Substitutions in a minibinder against an MD-2-related lipid-recognition protein

The target was an MD-2-related lipid-recognition domain-containing protein from the fungal group Leotiomyceta, possibly a single domain of it. The site was formed by strands, short helices and loops rich in aromatic and other nonpolar side chains.

Target sequence: MEQIRFLAVNSLVWLAWFQSSSQRSTSTATSLSIPGFCPESRDTDLFQIEQLIVNPTPPLVEENLDIYIYGTFLSDISDHPVWNWYARENSTDNPGRSGTVPFCGIMETIEQPDVNREKECPPEKGFALISLHYYIPWFVGEGNFTVKFDAMTKEGERIYCLDGEFEMKYPEGKSV

Starting binder, 63 residues: SEEEIQKIIEAMEELIEEHPKASKLNFLYFPVQLALAGGAKFDSDALNYLKDFAKDNFGIEVN

All structures and binding changes were computed, and none was measured in the lab. The binder's second helix initially made most of the contacts, with F30 against target W85 and F149, and L34 against target V140, F145 and F166. Its first helix lay beside target P102, and its third beside target F139. Each step altered the reference, meaning the best design so far, which began as the starting binder.

The first step combined F27H, A46V and L50K, which in silico lowered affinity sharply. Binder A46 and L50 had both rested on target F139, while F27 only grazed target H133 and Y134. The variant could not be placed reliably on the target, so its contacts were unknown. Extra bulk and a charge beside the F139 ring were plausible causes, although F27H could also have contributed.

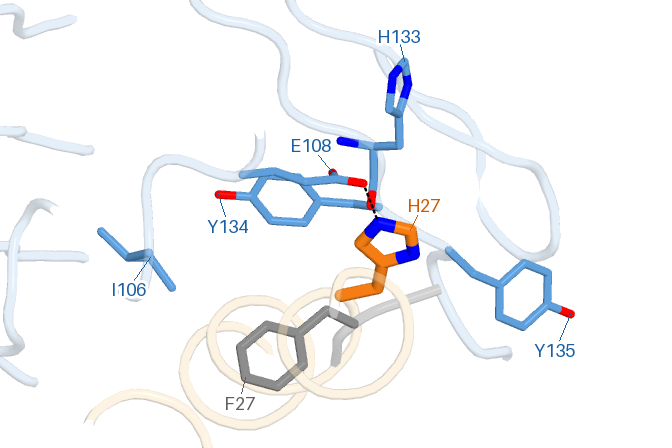
F27H near target I106, E108, H133, Y134 and Y135, with the old side chain gray, the new one orange and target residues blue, as in all close-ups. Each close-up shows one of several predicted models, with close polar atoms joined by dashes; only those that persist from model to model count as bonds in the text.

When K21E and A22N were applied, predicted binding stayed about flat. Binder K21 had lightly touched the target around C104 and E108, whereas E21 made no lasting contact, and neither did position 22 in either form. Binder P20 gained packing on target C104. This loop appeared tolerant of polar changes, and the reference was retained.

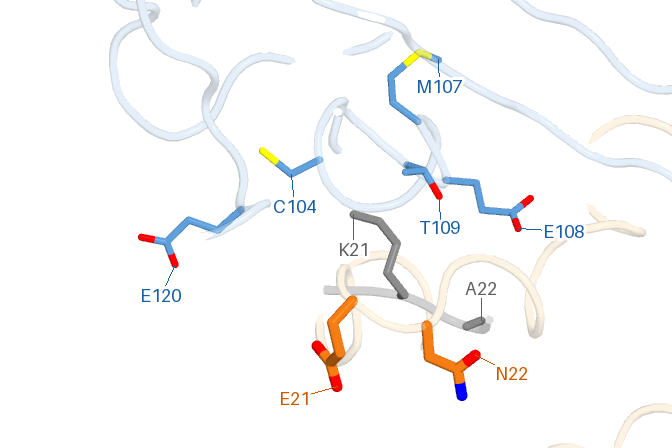
K21E and A22N near target C104, M107, E108, T109 and E120.

L36F with G38F likely made the binder much looser than the reference. Binder L36 had lain against target R97, and G38 had just reached target E89 and F145. No dependable pose emerged. A ring in place of glycine may have crowded the end of the second helix, but the effects of the substitutions could not be separated.

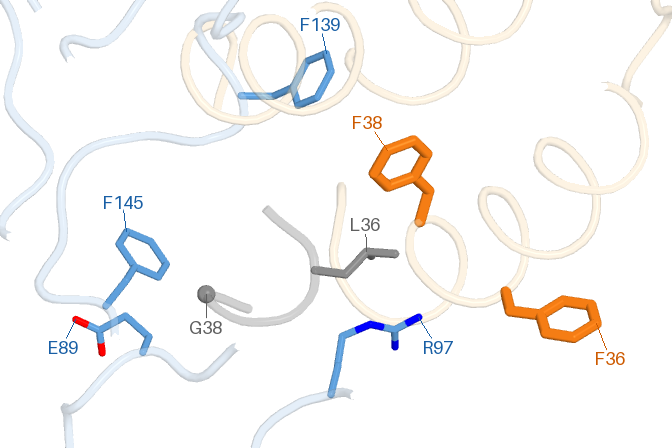
L36F and G38F, with the variant laid onto the earlier pose, near target E89, R97, F139 and F145.

The K24D, N26A, A37S variant showed reduced binding in the model. Binder position 24 had no stable contact before or after, A26 gained packing on target I106, and S37 met target A87 and R97 as alanine had. These contacts did not explain the loss, though serine and aspartate generally support a helix less well than the residues they replaced.

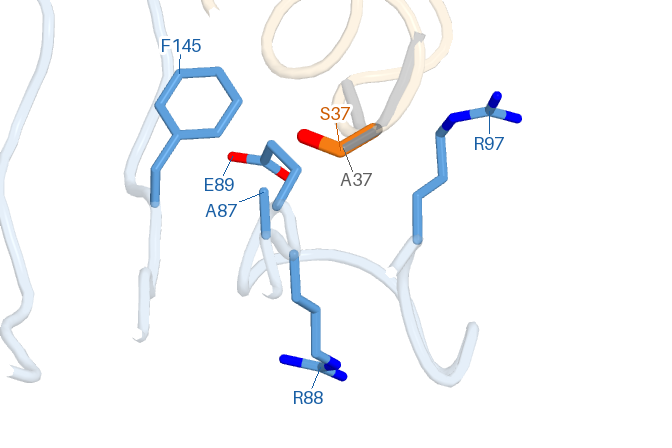
A37S near target A87, R88, E89, R97 and F145.

Against the target, the F27T, L34Y, D45P variant was predicted to perform worse than the reference. Binder Y34 kept target F145 but exchanged V140 and F166 for A87 and V147, and binder Y29 lost its hydrogen bond to target W85. Positions 27 and 45 remained marginal contacts. Tyrosine may have fitted the nonpolar pocket less well than leucine, and proline may have strained the third helix.

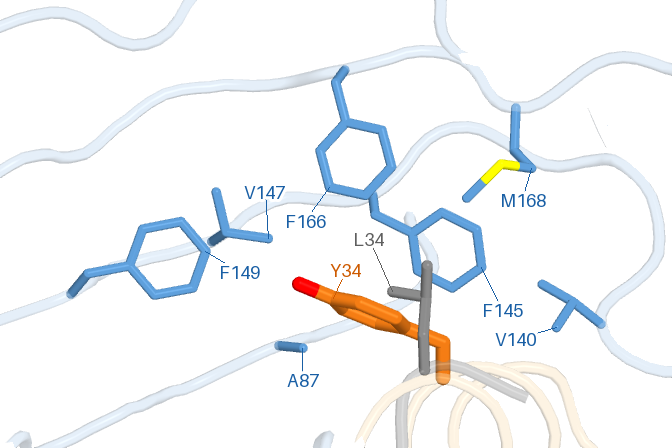
L34Y among target A87, V140, F145, V147, F149, F166 and M168.

In silico, H19I, A40H and F42T together lowered affinity. Binder F42 had packed on target F139, which the short, polar threonine no longer held. I19 lost the histidine's faint contact with target G105, and H40 skimmed target F139 as alanine had. Reduced cover of that aromatic ring was the simplest explanation.

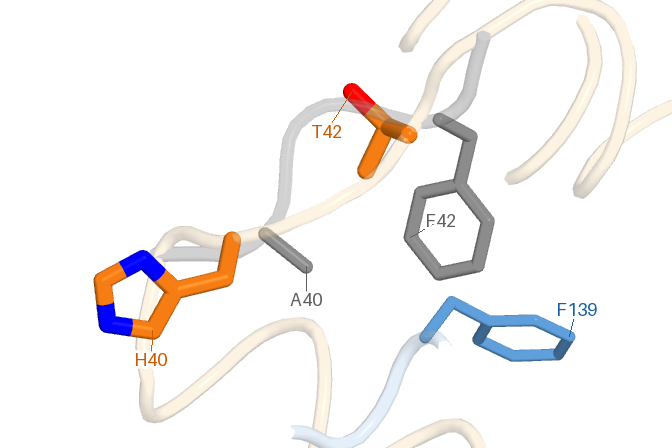
A40H and F42T beside target F139.

With L28I, F42Y and D45K applied, computed binding fell steeply. Binder Y42 packed on target W138 and F139 and hydrogen-bonded to the F139 backbone, but I28 lost target P137 and K45 lost a light touch on target W138. The whole pose shifted, and binder I16 and E17 left target P102. The new hydrogen bond apparently did not compensate for the rearrangement.

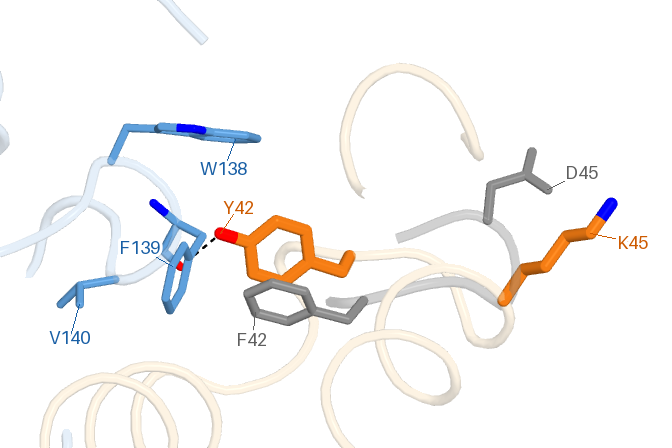
F42Y and D45K, with the old binder laid onto the new pose, near target W138, F139 and V140.

E17W with A35D likely made the binder looser. Binder W17 extended its contact from target P102 to T100 and V101, while binder I16 lost target G105. D35 stayed against target F139 and V140, placing a carboxylate on a nonpolar surface suited to alanine. The cost of shielding that charge from water may have outweighed the added packing.

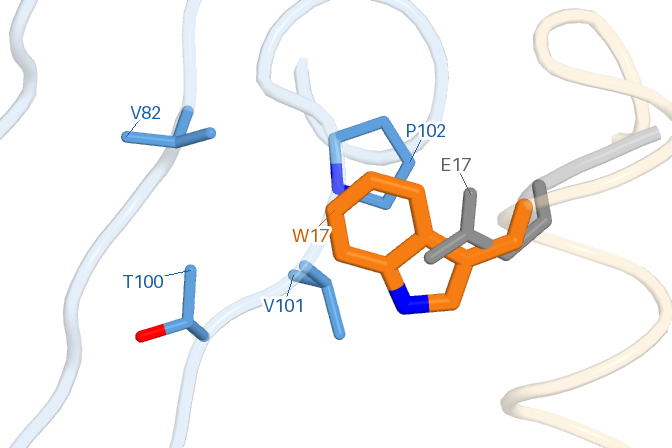
E17W near target V82, T100, V101 and P102.

The I16Y, P31A, L36R variant showed improved predicted binding and became the reference. Binder Y16 kept target P102 and traded G105 for V101. A31 gave up the proline's packing on target Y134 and only brushed target P137, F139 and V140. R36 still packed on target R97 despite their like charges. Binder N26 gained target G105, while Y29 lost its hydrogen bond to target W85 and F30 lost target A87 and V147. The contacts offered no clear reason for the gain, although removing a proline may have let the second helix settle better.

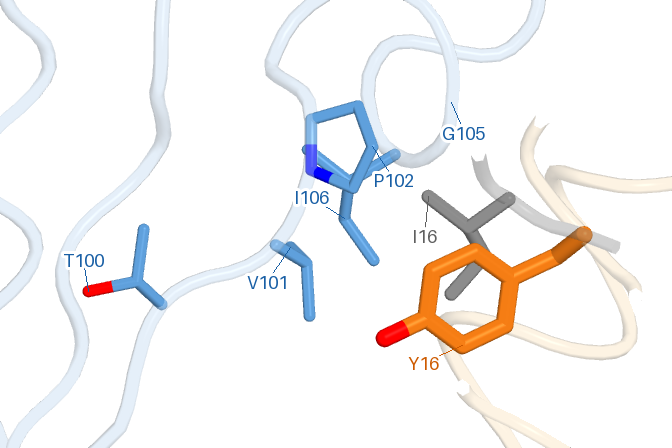
I16Y near target T100, V101, P102, G105 and I106.

The K24Q, G39V variant performed far worse in the model than this new reference. Binder K24 had by now acquired a salt bridge with target E108 and a hydrogen bond to the target H133 backbone. Neutral glutamine kept neither, and binder F27 lost target I106. V39 also dropped the glycine's slight contact with target N94, and its branched side chain may have hindered the turn after the helix.

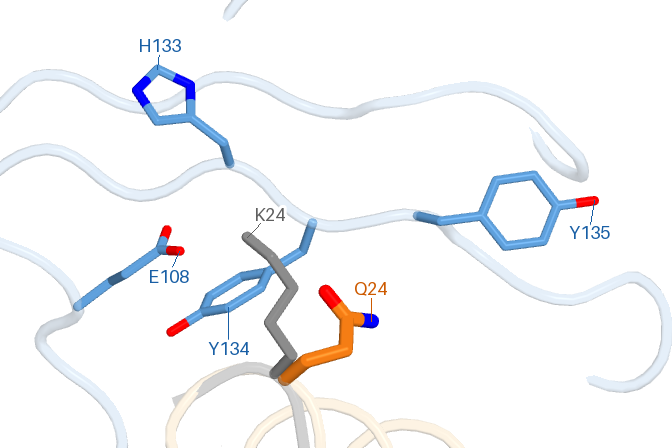
K24Q near target E108, H133, Y134 and Y135.

In silico, K24H, G38L and G39T lowered affinity markedly. Binder H24 likewise lost the lysine's salt bridge and hydrogen bond. L38 gained packing on target E89 and F145, but T39 made no stable contact, and binder N26, F27 and A35 lost target G105, I106 and V140, respectively. Losing the charge, replacing the flexible glycines, or both may have unseated the helix.

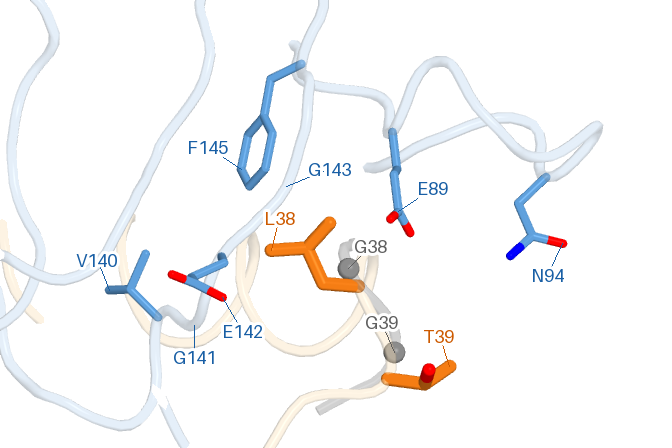
G38L and G39T near target E89, N94, V140, G141, E142, G143 and F145.

When K24Y, F30H and L34W were applied, predicted binding dropped substantially. Binder Y24 held no steady contact. H30 left target W85 and F149 for W83 and I106, and W34 left target F145 while reaching F166 and M168. Binder K21 gained hydrogen bonds to the target backbone, but N26 and F27 lost target I106. A more polar ring at 30 and a bulkier one at 34 probably suited the hydrophobic site poorly, and the K24 salt bridge was again absent.

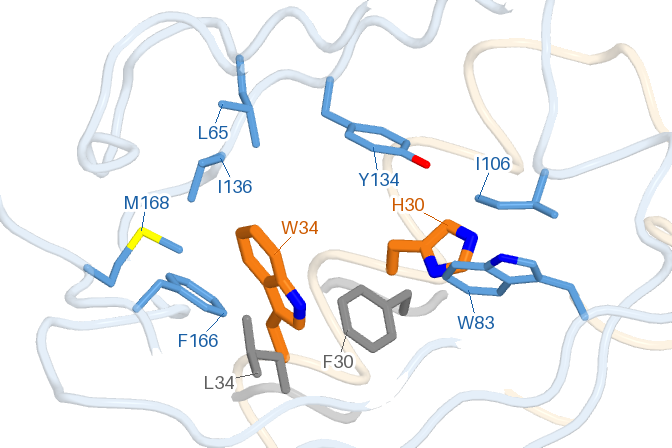
L34W and F30H among target L65, W83, I106, Y134, I136, F166 and M168.

Y16I with A22N likely made the binder much tighter, and this variant became the reference, retaining A31 and R36. The restored binder I16 packed on target P102 without the tyrosine's contact to V101, and N22 only skirted target G105, as alanine had. The gains were nearby: binder K21 packed on target C104 and hydrogen-bonded to the target C121 backbone, and binder S23 hydrogen-bonded to the target G105 backbone. The pair may have let the loop sit closer. A22N had earlier accompanied K21E without benefit, but neither substitution here was tested alone.

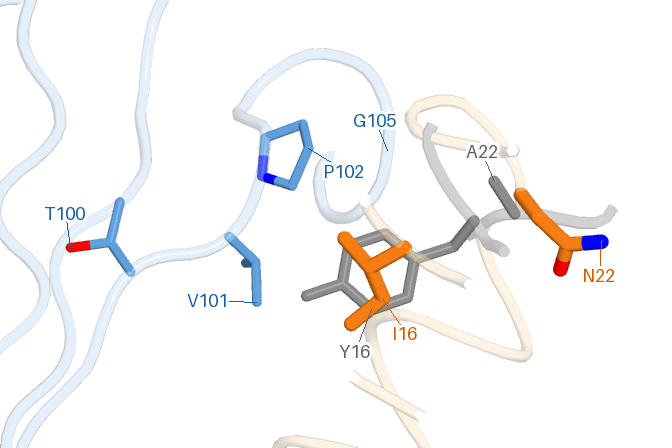
Y16I and A22N near target T100, V101, P102 and G105.

The L34V, Y49Q variant showed reduced computed binding. Binder V34 kept target F145 but lost V140. Binder Y49 had spanned target P137, W138 and F139, whereas Q49 met only W138, and binder A46 also lost target F139. Both smaller side chains covered less nonpolar surface, which new contacts from binder L28, A31 and F53 apparently did not offset.

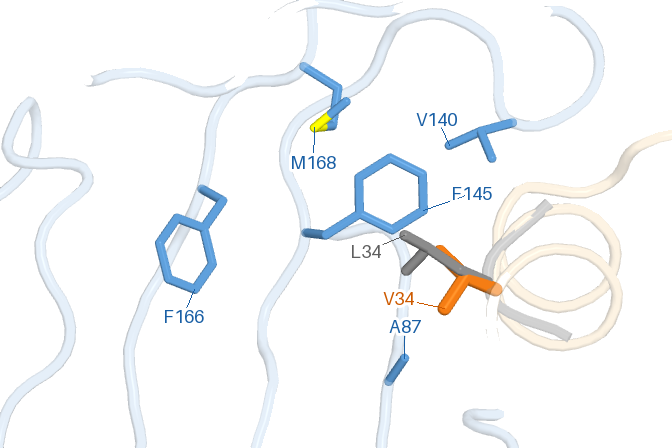
L34V near target A87, V140, F145, F166 and M168.

The I16Y, Q33M variant was predicted to perform worse than the reference. Binder positions 16 and 33 kept their partners, target P102 and W85. However, binder S23 lost its hydrogen bond to the target G105 backbone, and binder N26 formed one there while leaving target I106. Together with the earlier reversal, this suggested that isoleucine suited position 16 better and that the gain with I16Y, P31A and L36R had come from the latter two, though Q33M confounded the comparison.

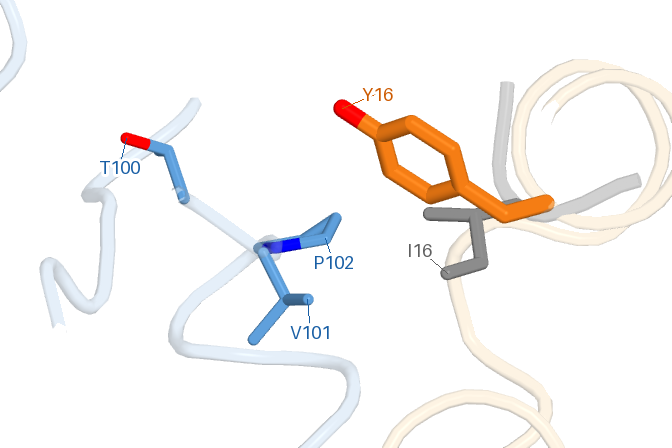
I16Y near target T100, V101 and P102.

In silico, P20F and F27T lowered affinity greatly. Binder P20 had packed on target P102, but F20 found no steady partner, and binder K21 lost target C104 and C121. Binder F27 had nestled among target I106, Y134 and I136. Threonine kept Y134, reached Y135 and hydrogen-bonded to the H133 backbone, but lost both isoleucines. The proline probably shaped the loop, and the phenyl ring probably filled space that threonine could not.

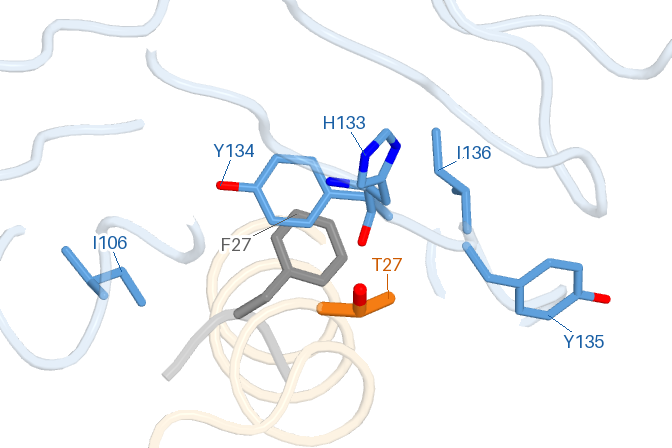
F27T near target I106, H133, Y134, Y135 and I136.

With L28H, F30Y and A37V applied, modelled binding went down. Binder H28 remained peripheral near target P137, and Y30 kept target W83, W85 and F149. V37 added target R88, E89 and F145 and a backbone hydrogen bond to N94, yet binder S23 lost its hydrogen bond to target G105 and binder F27 lost target I106. A buried hydroxyl at 30 or extra bulk at 37 may have displaced the other end of the helix.

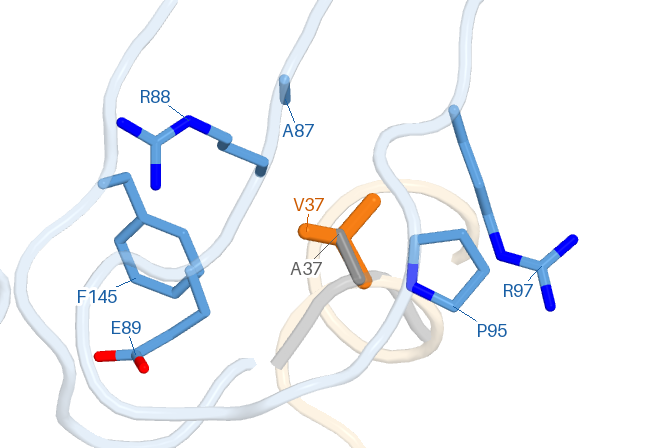
A37V near target A87, R88, E89, P95, R97 and F145.

The best design was therefore the one from the Y16I, A22N step. It differed from the start by A22N, P31A and L36R, had a confidently modelled interface, and was predicted to bind far better.

Final binder: SEEEIQKIIEAMEELIEEHPKNSKLNFLYFAVQLARAGGAKFDSDALNYLKDFAKDNFGIEVN

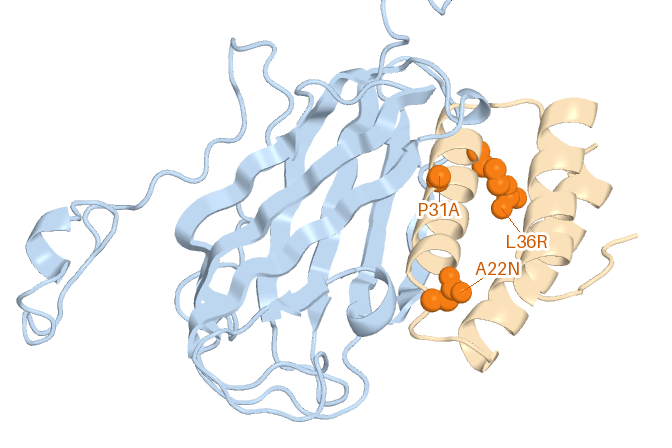
The final complex, with the target pale blue, the binder pale orange and side chains that differ from the start as orange spheres.

Because every step combined substitutions, preferences at single positions remained inferences. The predictions favored a second helix presenting nonpolar side chains of matched size: binder F27 among target I106, Y134 and I136, binder F30 against target W83, W85 and F149, and binder L34 against target V140 and F145. They also favored alanine at binder positions 31, 35 and 37, tolerated R36 beside target R97, and kept binder V32, F42, A46, Y49 and L50 around target F139. On the other flank, they favored binder I16 and P20 on target P102, with binder K21 and S23 hydrogen-bonded to the target backbone. Lysine was preferred at binder position 24, although its salt bridge was not a steady feature of every reference.

The predictions disfavored variants that placed charges against target F139, made binder positions 27 or 30 more polar, resized L34, stripped the rings from F42 or Y49, or replaced G38 or G39. Added contacts at one position often accompanied weaker predicted binding when established contacts elsewhere were lost.